Engineer: How does a binder grip a helical surface rich in carboxylates and amides, groups that water already satisfies well? The target is a bacterial DUF4440 domain-containing protein, and the binder is a nanobody, with each chain numbered sequentially.

Target: MELTQYTDEQLWEIGNALMDNLMQASTEIDHQSHVQDFTQRLSDIVQPEYFERVVKKYQQEKGLFTARTPVDIFRRESSVAFVWKQGFSLAKGEFVAEMVMMKVDGRWLVDHAAVF

Starting nanobody: EVQLVESGGGLVKPGGSLRLSCAASGFTVSEYNMAWFRQAPGKEREFVSAITLFGSTYYADSVKGRFTISRDNAKNSLYLQMNSLRAEDTAVYYCAASTKPSKFIRYPDYMDYWGQGTLVTVSS

Predicted complex (target, then binder):
Amino acid sequence: MELTQYTDEQLWEIGNALMDNLMQASTEIDHQSHVQDFTQRLSDIVQPEYFERVVKKYQQEKGLFTARTPVDIFRRESSVAFVWKQGFSLAKGEFVAEMVMMKVDGRWLVDHAAVF
Amino acid sequence: EVQLVESGGGLVKPGGSLRLSCAASGFTVSEYNMAWFRQAPGKEREFVSAITLFGSTYYADSVKGRFTISRDNAKNSLYLQMNSLRAEDTAVYYCAASTKPSKFIRYPDYMDYWGQGTLVTVSS
């Protein structure tokens, strides 16, 4: 119901902004900026030590995030999921980037983000 | 040496279309946040559109639905397709590039490189 007030274009714009921020912060190894728009649940999972381990591993193996290409958007009852094709600077081929956002107390927050 | 060279400006009637190009040299456009700004006489330079290094696109409210930003990595170029032009779109249009975080992409002060601009005049 709450989501019916948004067009797909509006949701993509919000989702892309959230994803741009968390990916830029990941590239800079900046935990505080990375989790600034996370739900409490996701923040509890993505602690500084875990974050640094994940970032150092992918940067060593694949390099830095490059372009995302939108694949699709999925509306759920109270959340929105996104899928992109993801590139990396030192790896060939296409990877999957995914994110789930939900509106909590008037703010759009990230509840899931992964690249594989 | 970094260079940004705009082209495609000119005189066009209201309701018409124009495609601006920005050829980049000295860097790879896909590695930077890229933006179009414009400046009308006596006004501050204002944000028009941007594409981040991640491929996300943004538009000023005044141009949404009429303008489309794109890039061609093979030609190392940035484009702005301008449709349904209005007199208020008359300005010098600038291509710009930034190494700063994408959240600053709307702000001229955060651009590291600028082209010299191309004049767009929308007039009967």
């Amino acid at each position: 119901m709450e989501l019916t007030q948004y067009t797909d274009e509006q949701l993509w714009e919000i989702g892309n902004a959230l994803m741009d921020n968390l990916m830029q912060a990941s590239t800079e190894i900046d935990h505080q900026s990375h989790v600034q728009d996370f739900t409490q649940r996701l923040s509890d999972i993505v602690q500084p030590e875990y974050f640094e381990r994940v970032v150092k591993k992918y940067q060593q193996e694949k390099g830095l995030f490059t372009a995302r290409t939108p694949v699709d958007i999925f509306r759920r009852e109270s959340s929105v999921a996104f899928v992109w094709k993801q590139g990396f600077s030192l790896a060939k081929g296409e990877f999957v980037a995914e994110m789930v956002m939900m509106k909590v107390d008037g703010r759009w927050l990230v509840d899931h983000a992964a690249v594989f | 040496e970094v260079q940004l060279v705009e082209s495609g400006g000119g005189l066009v009637k209201p309701g018409g279309s124009l495609r601006l190009s920005c050829a980049a040299s000295g860097f790879t456009v896909s590695e930077y946040n890229m933006a179009w700004f414009r400046q009308a006489p006596g006004k501050e330079r204002e944000f028009v559109s941007a594409i981040t290094l991640f491929g996300s696109t943004y538009y000023a409210d005044s141009v949404k639905g009429r303008f489309t930003i794109s890039r061609d990595n093979a030609k190392n170029s940035l484009y702005l397709q301008m449709n349904s032009l209005r007199a208020e779109d008359t300005a010098v249009y600038y291509c710009a590039a930034s190494t700063k975080p994408s959240k600053f992409i709307r702000y001229p002060d955060y651009m590291d490189y600028w082209g010299q601009g191309t004049l767009v005049t929308v007039s009967s």

Analyst: Every structure and shift in binding here comes from computation, not measurement. At the start, the binder's CDR2 loop surrounds target D20 and reaches target R68, while K64 in the binder's framework forms a salt bridge with target E13.

Engineer: The first candidate changes binder T to V at position 52 and Y to F at position 58. Both original residues hydrogen-bond to target D20. Does predicted binding get worse or better?

Analyst: Far worse, most likely, so the start remains the baseline. No reliable binding pose emerges. Both mutations roughly preserve shape while removing a hydroxyl, which suggests that the carboxylate needs hydrogen-bond donors to replace the water it loses.

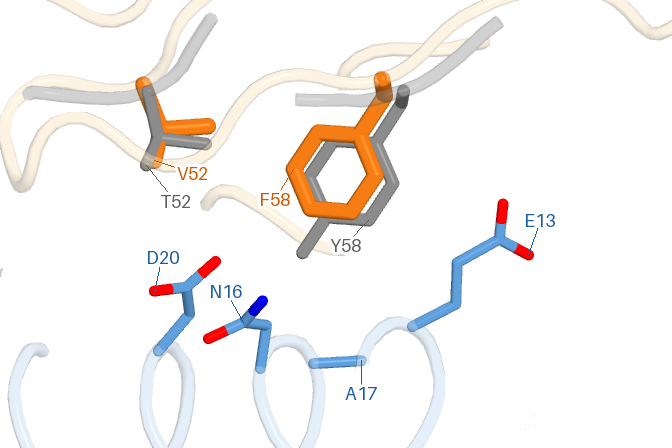
Binder V52 and F58 appear in orange, the old side chains in gray, and target E13, N16, A17 and D20 in blue. The close-ups each come from a single predicted structure, whose polar contacts are dashed; some don't hold up in repeat predictions, and the text doesn't count them.

Engineer: Take T to N at position 52 and S to T at position 56. Both old residues bond to target D20, and S56 also bonds to target R68 and rests against target N16. True or false: this favors binding.

Analyst: False; it is predicted to disfavor binding heavily, with no dependable placement. Both replacements can still donate hydrogen bonds, so their altered reach or bulk may be the problem.

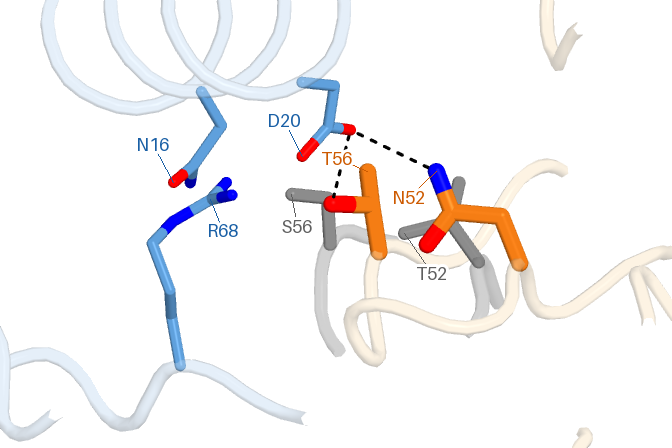
Mutations to N52 and T56 are shown with target N16, D20 and R68.

Engineer: Should F to H at position 54 and Y to T at position 58 go into affinity maturation? F54 lies against target D20, M23, Q24 and F65 and shares a backbone hydrogen bond with target R68. Y58 bonds to target D20.

Analyst: No; they seem to undermine predicted binding severely, leaving the pose uncertain. Histidine is more polar than phenylalanine, and threonine lacks tyrosine's reach. Either could be responsible.

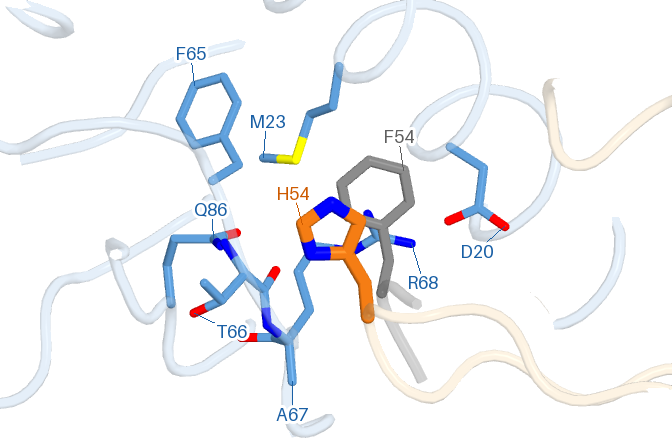
The mutation to H54 is laid onto the earlier pose, near target D20, M23, F65 and R68.

Engineer: Describe the change in predicted affinity from T to S at position 52 and T to P at position 57. T52 bonds to target D20, while T57 has no lasting contact.

Analyst: Predicted affinity rises, and this becomes the baseline. S52 keeps the bond, P57 makes no steady contact, and binder F54 gains packing against target R68. Losing a methyl may ease crowding, or proline may stiffen the loop; the pair doesn't separate these effects.

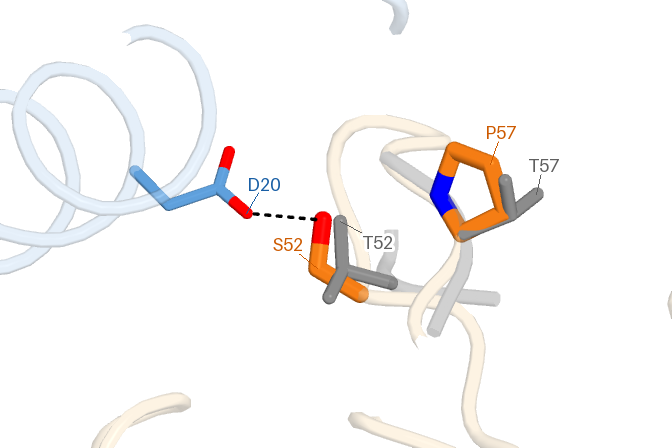
Mutations to S52 and P57 are shown with target D20.

Engineer: Characterise the effect of S to P at position 102 and I to L at position 105, both in CDR3. S102 grazes target D20 and Q24, and I105 has no stable contact.

Analyst: Favorable: modelled binding improves, and both mutations join the baseline. P102 settles against target D20, while L105 stays unengaged. Binder Y58 gains hydrogen bonds to the backbone of target N16 and A17, and the backbone of binder T99 bonds to target Q24. The loops may sit better overall, though neither mutation can be credited alone.

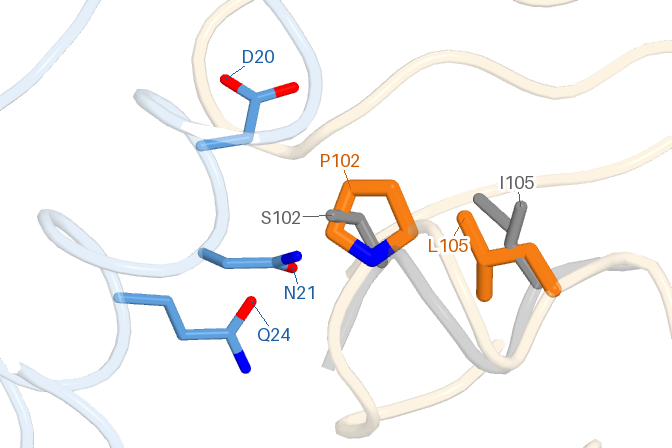
Mutations to P102 and L105 are shown with target D20, N21 and Q24.

Engineer: Next is Y to D at position 58 with K to Q at position 100. Y58 bonds to target D20 and the backbone of N16 and A17, also leaning on A17. K100 brushes target Q24. Is binding expected to get worse or better?

Analyst: Much worse, most likely, and no trustworthy pose remains. Aspartate would replace a donor with negative charge near target D20, a plausible repulsion, although losing the lysine may contribute.

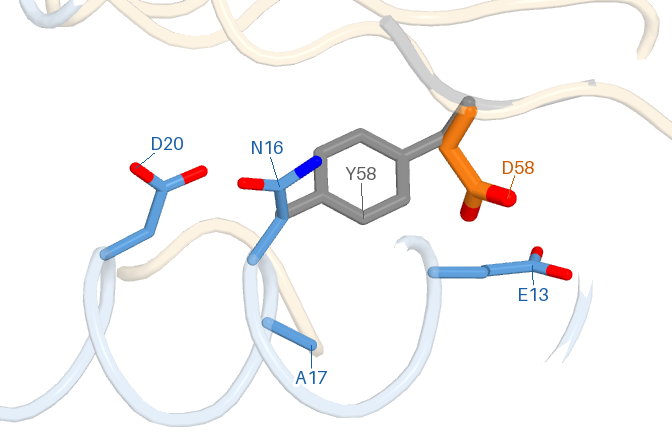
The mutation to D58 is laid onto the earlier pose, near target E13, N16, A17 and D20.

Engineer: Consider P to S at position 102 and F to Y at position 104. P102 rests on target D20, and F104 has no persistent partner. True or false: these favor binding over the baseline.

Analyst: False; predicted binding is about the same, so the baseline stays. S102 skims target A17, D20, N21 and Q24, Y104 finds no steady partner, and binder K103 gains a hydrogen bond to target Q36. Proline's packing appears dispensable here, or is compensated.

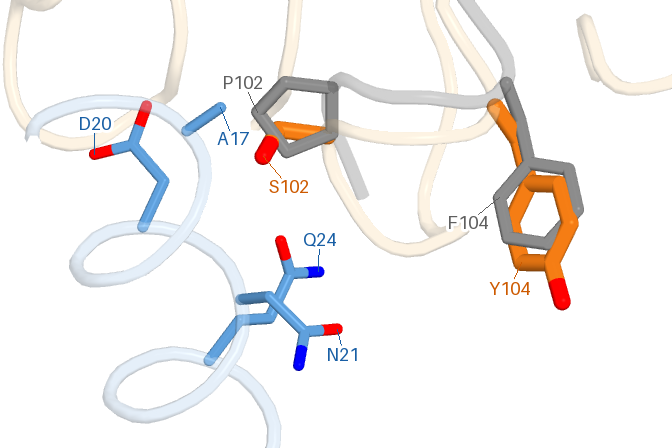
Mutations to S102 and Y104 are shown with target A17, D20, N21 and Q24.

Engineer: Should S to T at position 98 and Y to K at position 110 go forward? Neither old residue consistently touches the target.

Analyst: Yes; they seem to boost predicted binding, and this candidate becomes the baseline. Neither new residue makes steady contact, and binder Y58 loses its bond to the backbone of target A17. The contacts don't explain the gain.

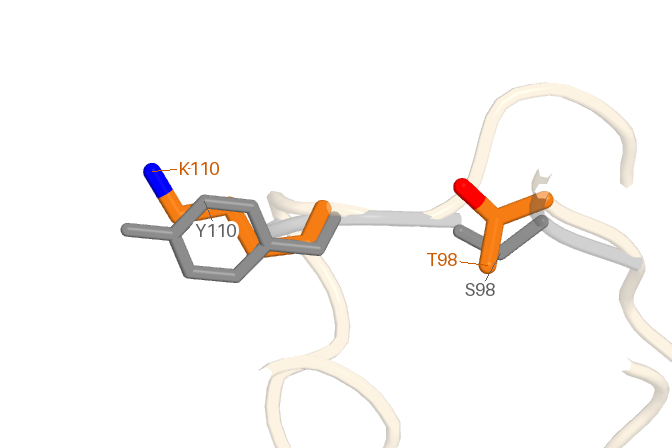
Mutations to T98 and K110 are shown, with no target residue close enough to draw.

Engineer: Describe what happens to predicted affinity with T to S at position 99 and P to S at position 102. The T99 backbone bonds to target Q24, and P102 sits against target D20.

Analyst: It holds roughly steady, and the baseline is kept. S99 retains the backbone bond, which presumably needs no particular side chain. S102 only brushes target D20 and Q24, while binder F54 picks up packing against target R68, a contact that comes and goes among these models.

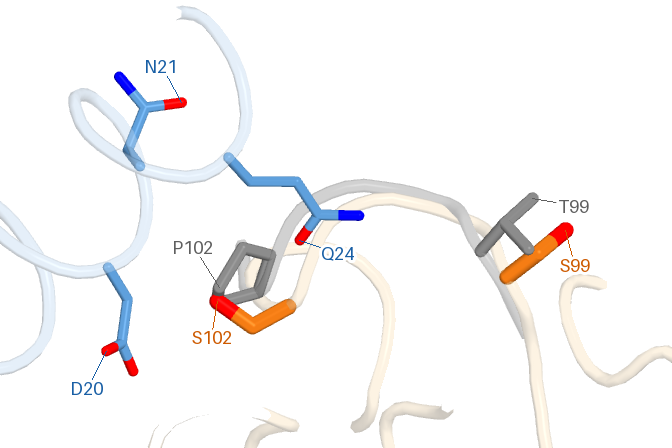
Mutations to S99 and S102 are shown with target D20, N21 and Q24.

Engineer: Characterise S to T at position 52 together with P to S at position 102. S52 hydrogen-bonds to target D20, and P102 presses against it.

Analyst: Unfavorable: computed binding suffers. T52 touches target D20 without the hydrogen bond, and S102 grazes target D20, N21 and Q24. Binder N33 loses a bond to target Q24, though binder F54 gains contact with target R68. Since S102 is tolerated in other pairings, threonine is the likelier cause. It can make the bond, as at the start, but perhaps less readily than serine.

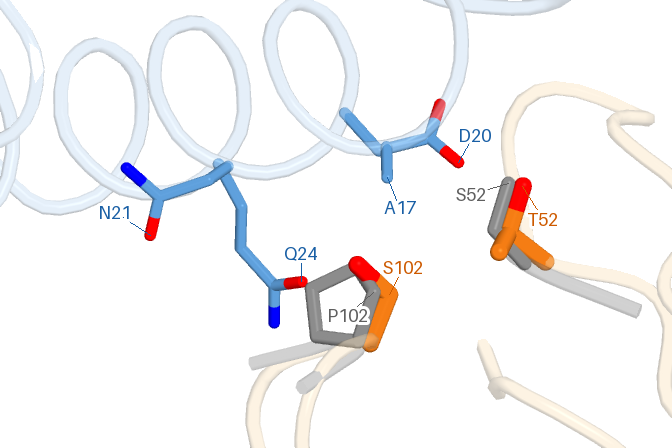
Mutations to T52 and S102 are shown with target A17, D20, N21 and Q24.

Engineer: Now take S to K at position 52 and S to Y at position 56. Both serines bond to target D20, and S56 also engages target N16 and R68. Is predicted binding worse or better?

Analyst: Far worse, most likely, with no convincing pose. Lysine's charge complements aspartate, but these large side chains probably cannot fit where the serines sit.

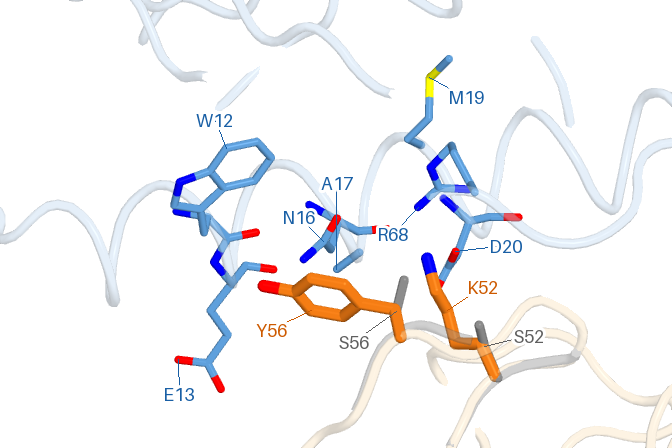
Mutations to K52 and Y56 are laid onto the earlier pose, near target W12, N16, M19, D20 and R68.

Engineer: Another candidate has N to S at position 33 and F to A at position 54. N33, in CDR1, bonds to target Q24, and F54 covers the patch around target M23 and F65. True or false: this favors binding.

Analyst: False; modelled binding is strongly disfavored, and the nanobody cannot be placed with confidence. Alanine would leave that nonpolar patch largely uncovered, and serine may fall short of target Q24.

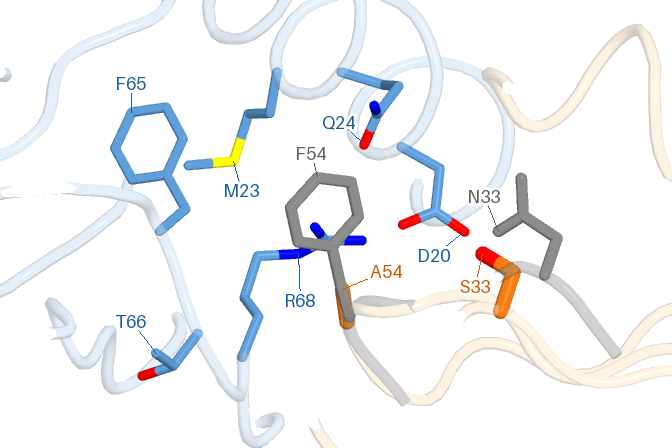
Mutations to S33 and A54 are shown with target D20, M23, Q24 and F65.

Engineer: Should P to K at position 102 and K to L at position 103 go into affinity maturation? P102 lies on target D20, and K103 just reaches target Q36.

Analyst: No; they seem to undermine predicted binding badly. K102 rests against target A17, L103 skims target N21 and Q36, and binder F54 adds contact with target R68. The new lysine forms no salt bridge with target D20. Lost proline packing seems an insufficient explanation, given that serine can be tolerated, so added bulk or the relocated charge may matter.

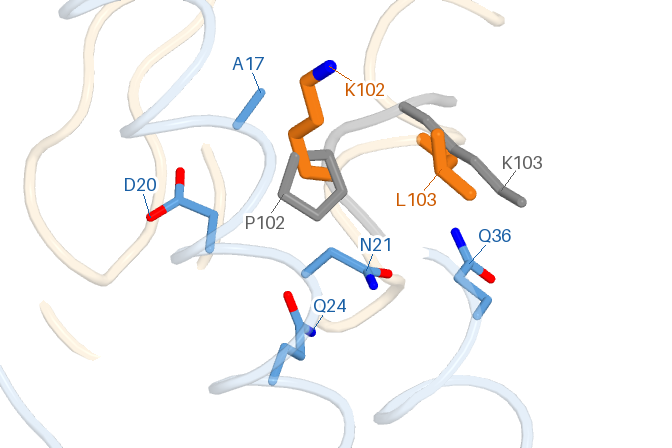
Mutations to K102 and L103 are shown with target A17, D20, N21 and Q36.

Engineer: Describe the predicted affinity after S to K at position 56 and Y to R at position 58. S56 bonds to target D20 and R68 while touching N16; Y58 bonds to target D20 while touching A17.

Analyst: Predicted affinity falls steeply, and no pose is credible. Positive charge near an aspartate apparently cannot substitute for well-placed hydroxyls, and K56 might also repel target R68.

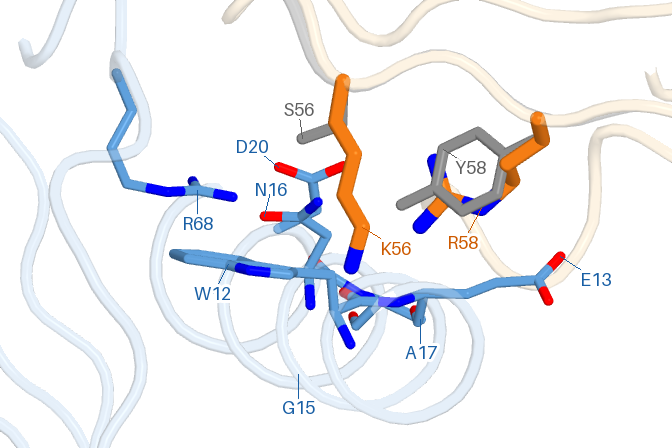
Mutations to K56 and R58 are laid onto the earlier pose, near target E13, N16, D20 and R68.

Engineer: Characterise F to Q at position 54 with K to Q at position 103. F54 contacts target D20, M23, Q24 and F65 and bonds to the backbone of target R68. K103 lightly touches target Q36.

Analyst: Unfavorable: predicted binding suffers. Q54 keeps the backbone bond, lies against target M23 and R68, and hydrogen-bonds to target R68, Q86 and the T66 backbone. Q103 bonds to target Q36, and binder L53 meets target Q24. The added bonds compete with water and may not repay the lost aromatic packing.

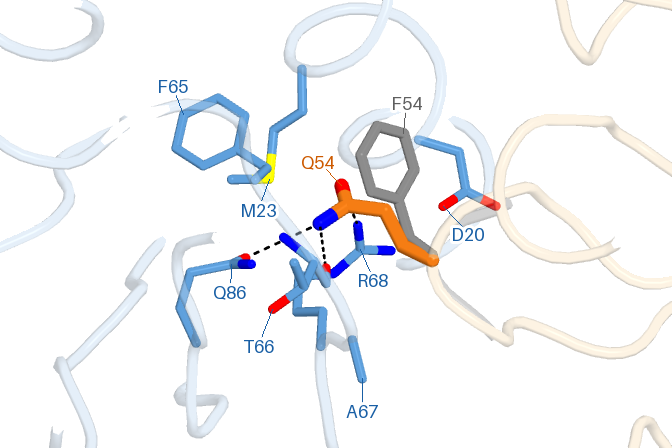
The mutation to Q54 is shown with target M23, F65, T66, R68 and Q86.

Engineer: Take S to G at position 52 and T to A at position 99. S52 bonds to target D20, and the T99 backbone bonds to target Q24. Does computed binding get worse or better?

Analyst: Much worse, most likely. G52 has no lasting contact, whereas A99 keeps the backbone bond and binder L53 gains contact with target Q24. That points toward the missing hydroxyl at position 52, or a looser loop, without isolating either.

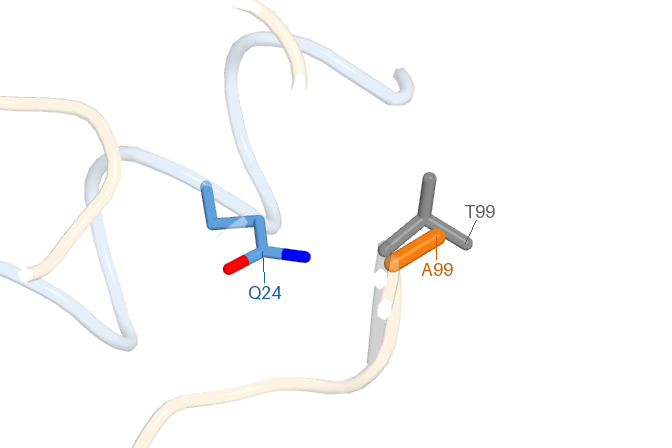
The mutation to A99 is shown with target Q24.

Engineer: Which design comes out best overall?

Analyst: The one carrying S52, P57, T98, P102, L105 and K110. It is predicted to bind far better than the start, with moderate confidence in its interface.

Final nanobody: EVQLVESGGGLVKPGGSLRLSCAASGFTVSEYNMAWFRQAPGKEREFVSAISLFGSPYYADSVKGRFTISRDNAKNSLYLQMNSLRAEDTAVYYCAATTKPPKFLRYPDKMDYWGQGTLVTVSS

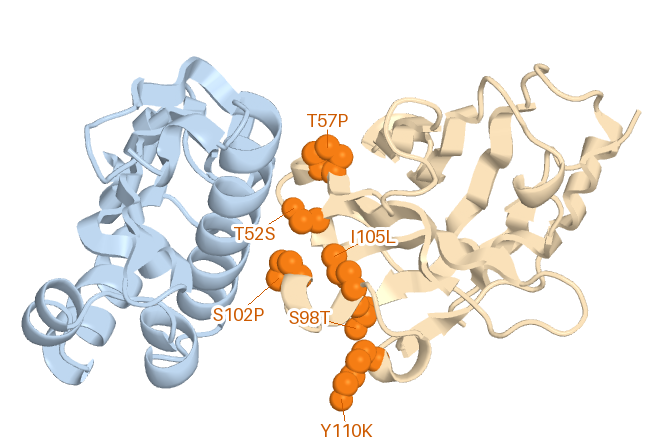
The final complex shows the target in pale blue, the binder in pale orange, and side chains that differ from the start as orange spheres.

Engineer: What does this target want from a binder?

Analyst: The predictions favor neutral hydroxyl donors around target D20: small serines at binder positions 52 and 56, and a longer tyrosine at 58. They favor phenylalanine at 54, covering target M23 and F65 while its backbone pairs with target R68. Support comes from binder N33 and the backbone at 99, both bonding to target Q24, from binder K64 opposite target E13, and from a compact proline or serine at 102.

Because the mutations come in pairs, individual preferences remain inferences. Still, the predictions argue against removing those hydroxyls, crowding target D20 with bulky or charged replacements, or trading the aromatic ring at 54 for a small or polar side chain.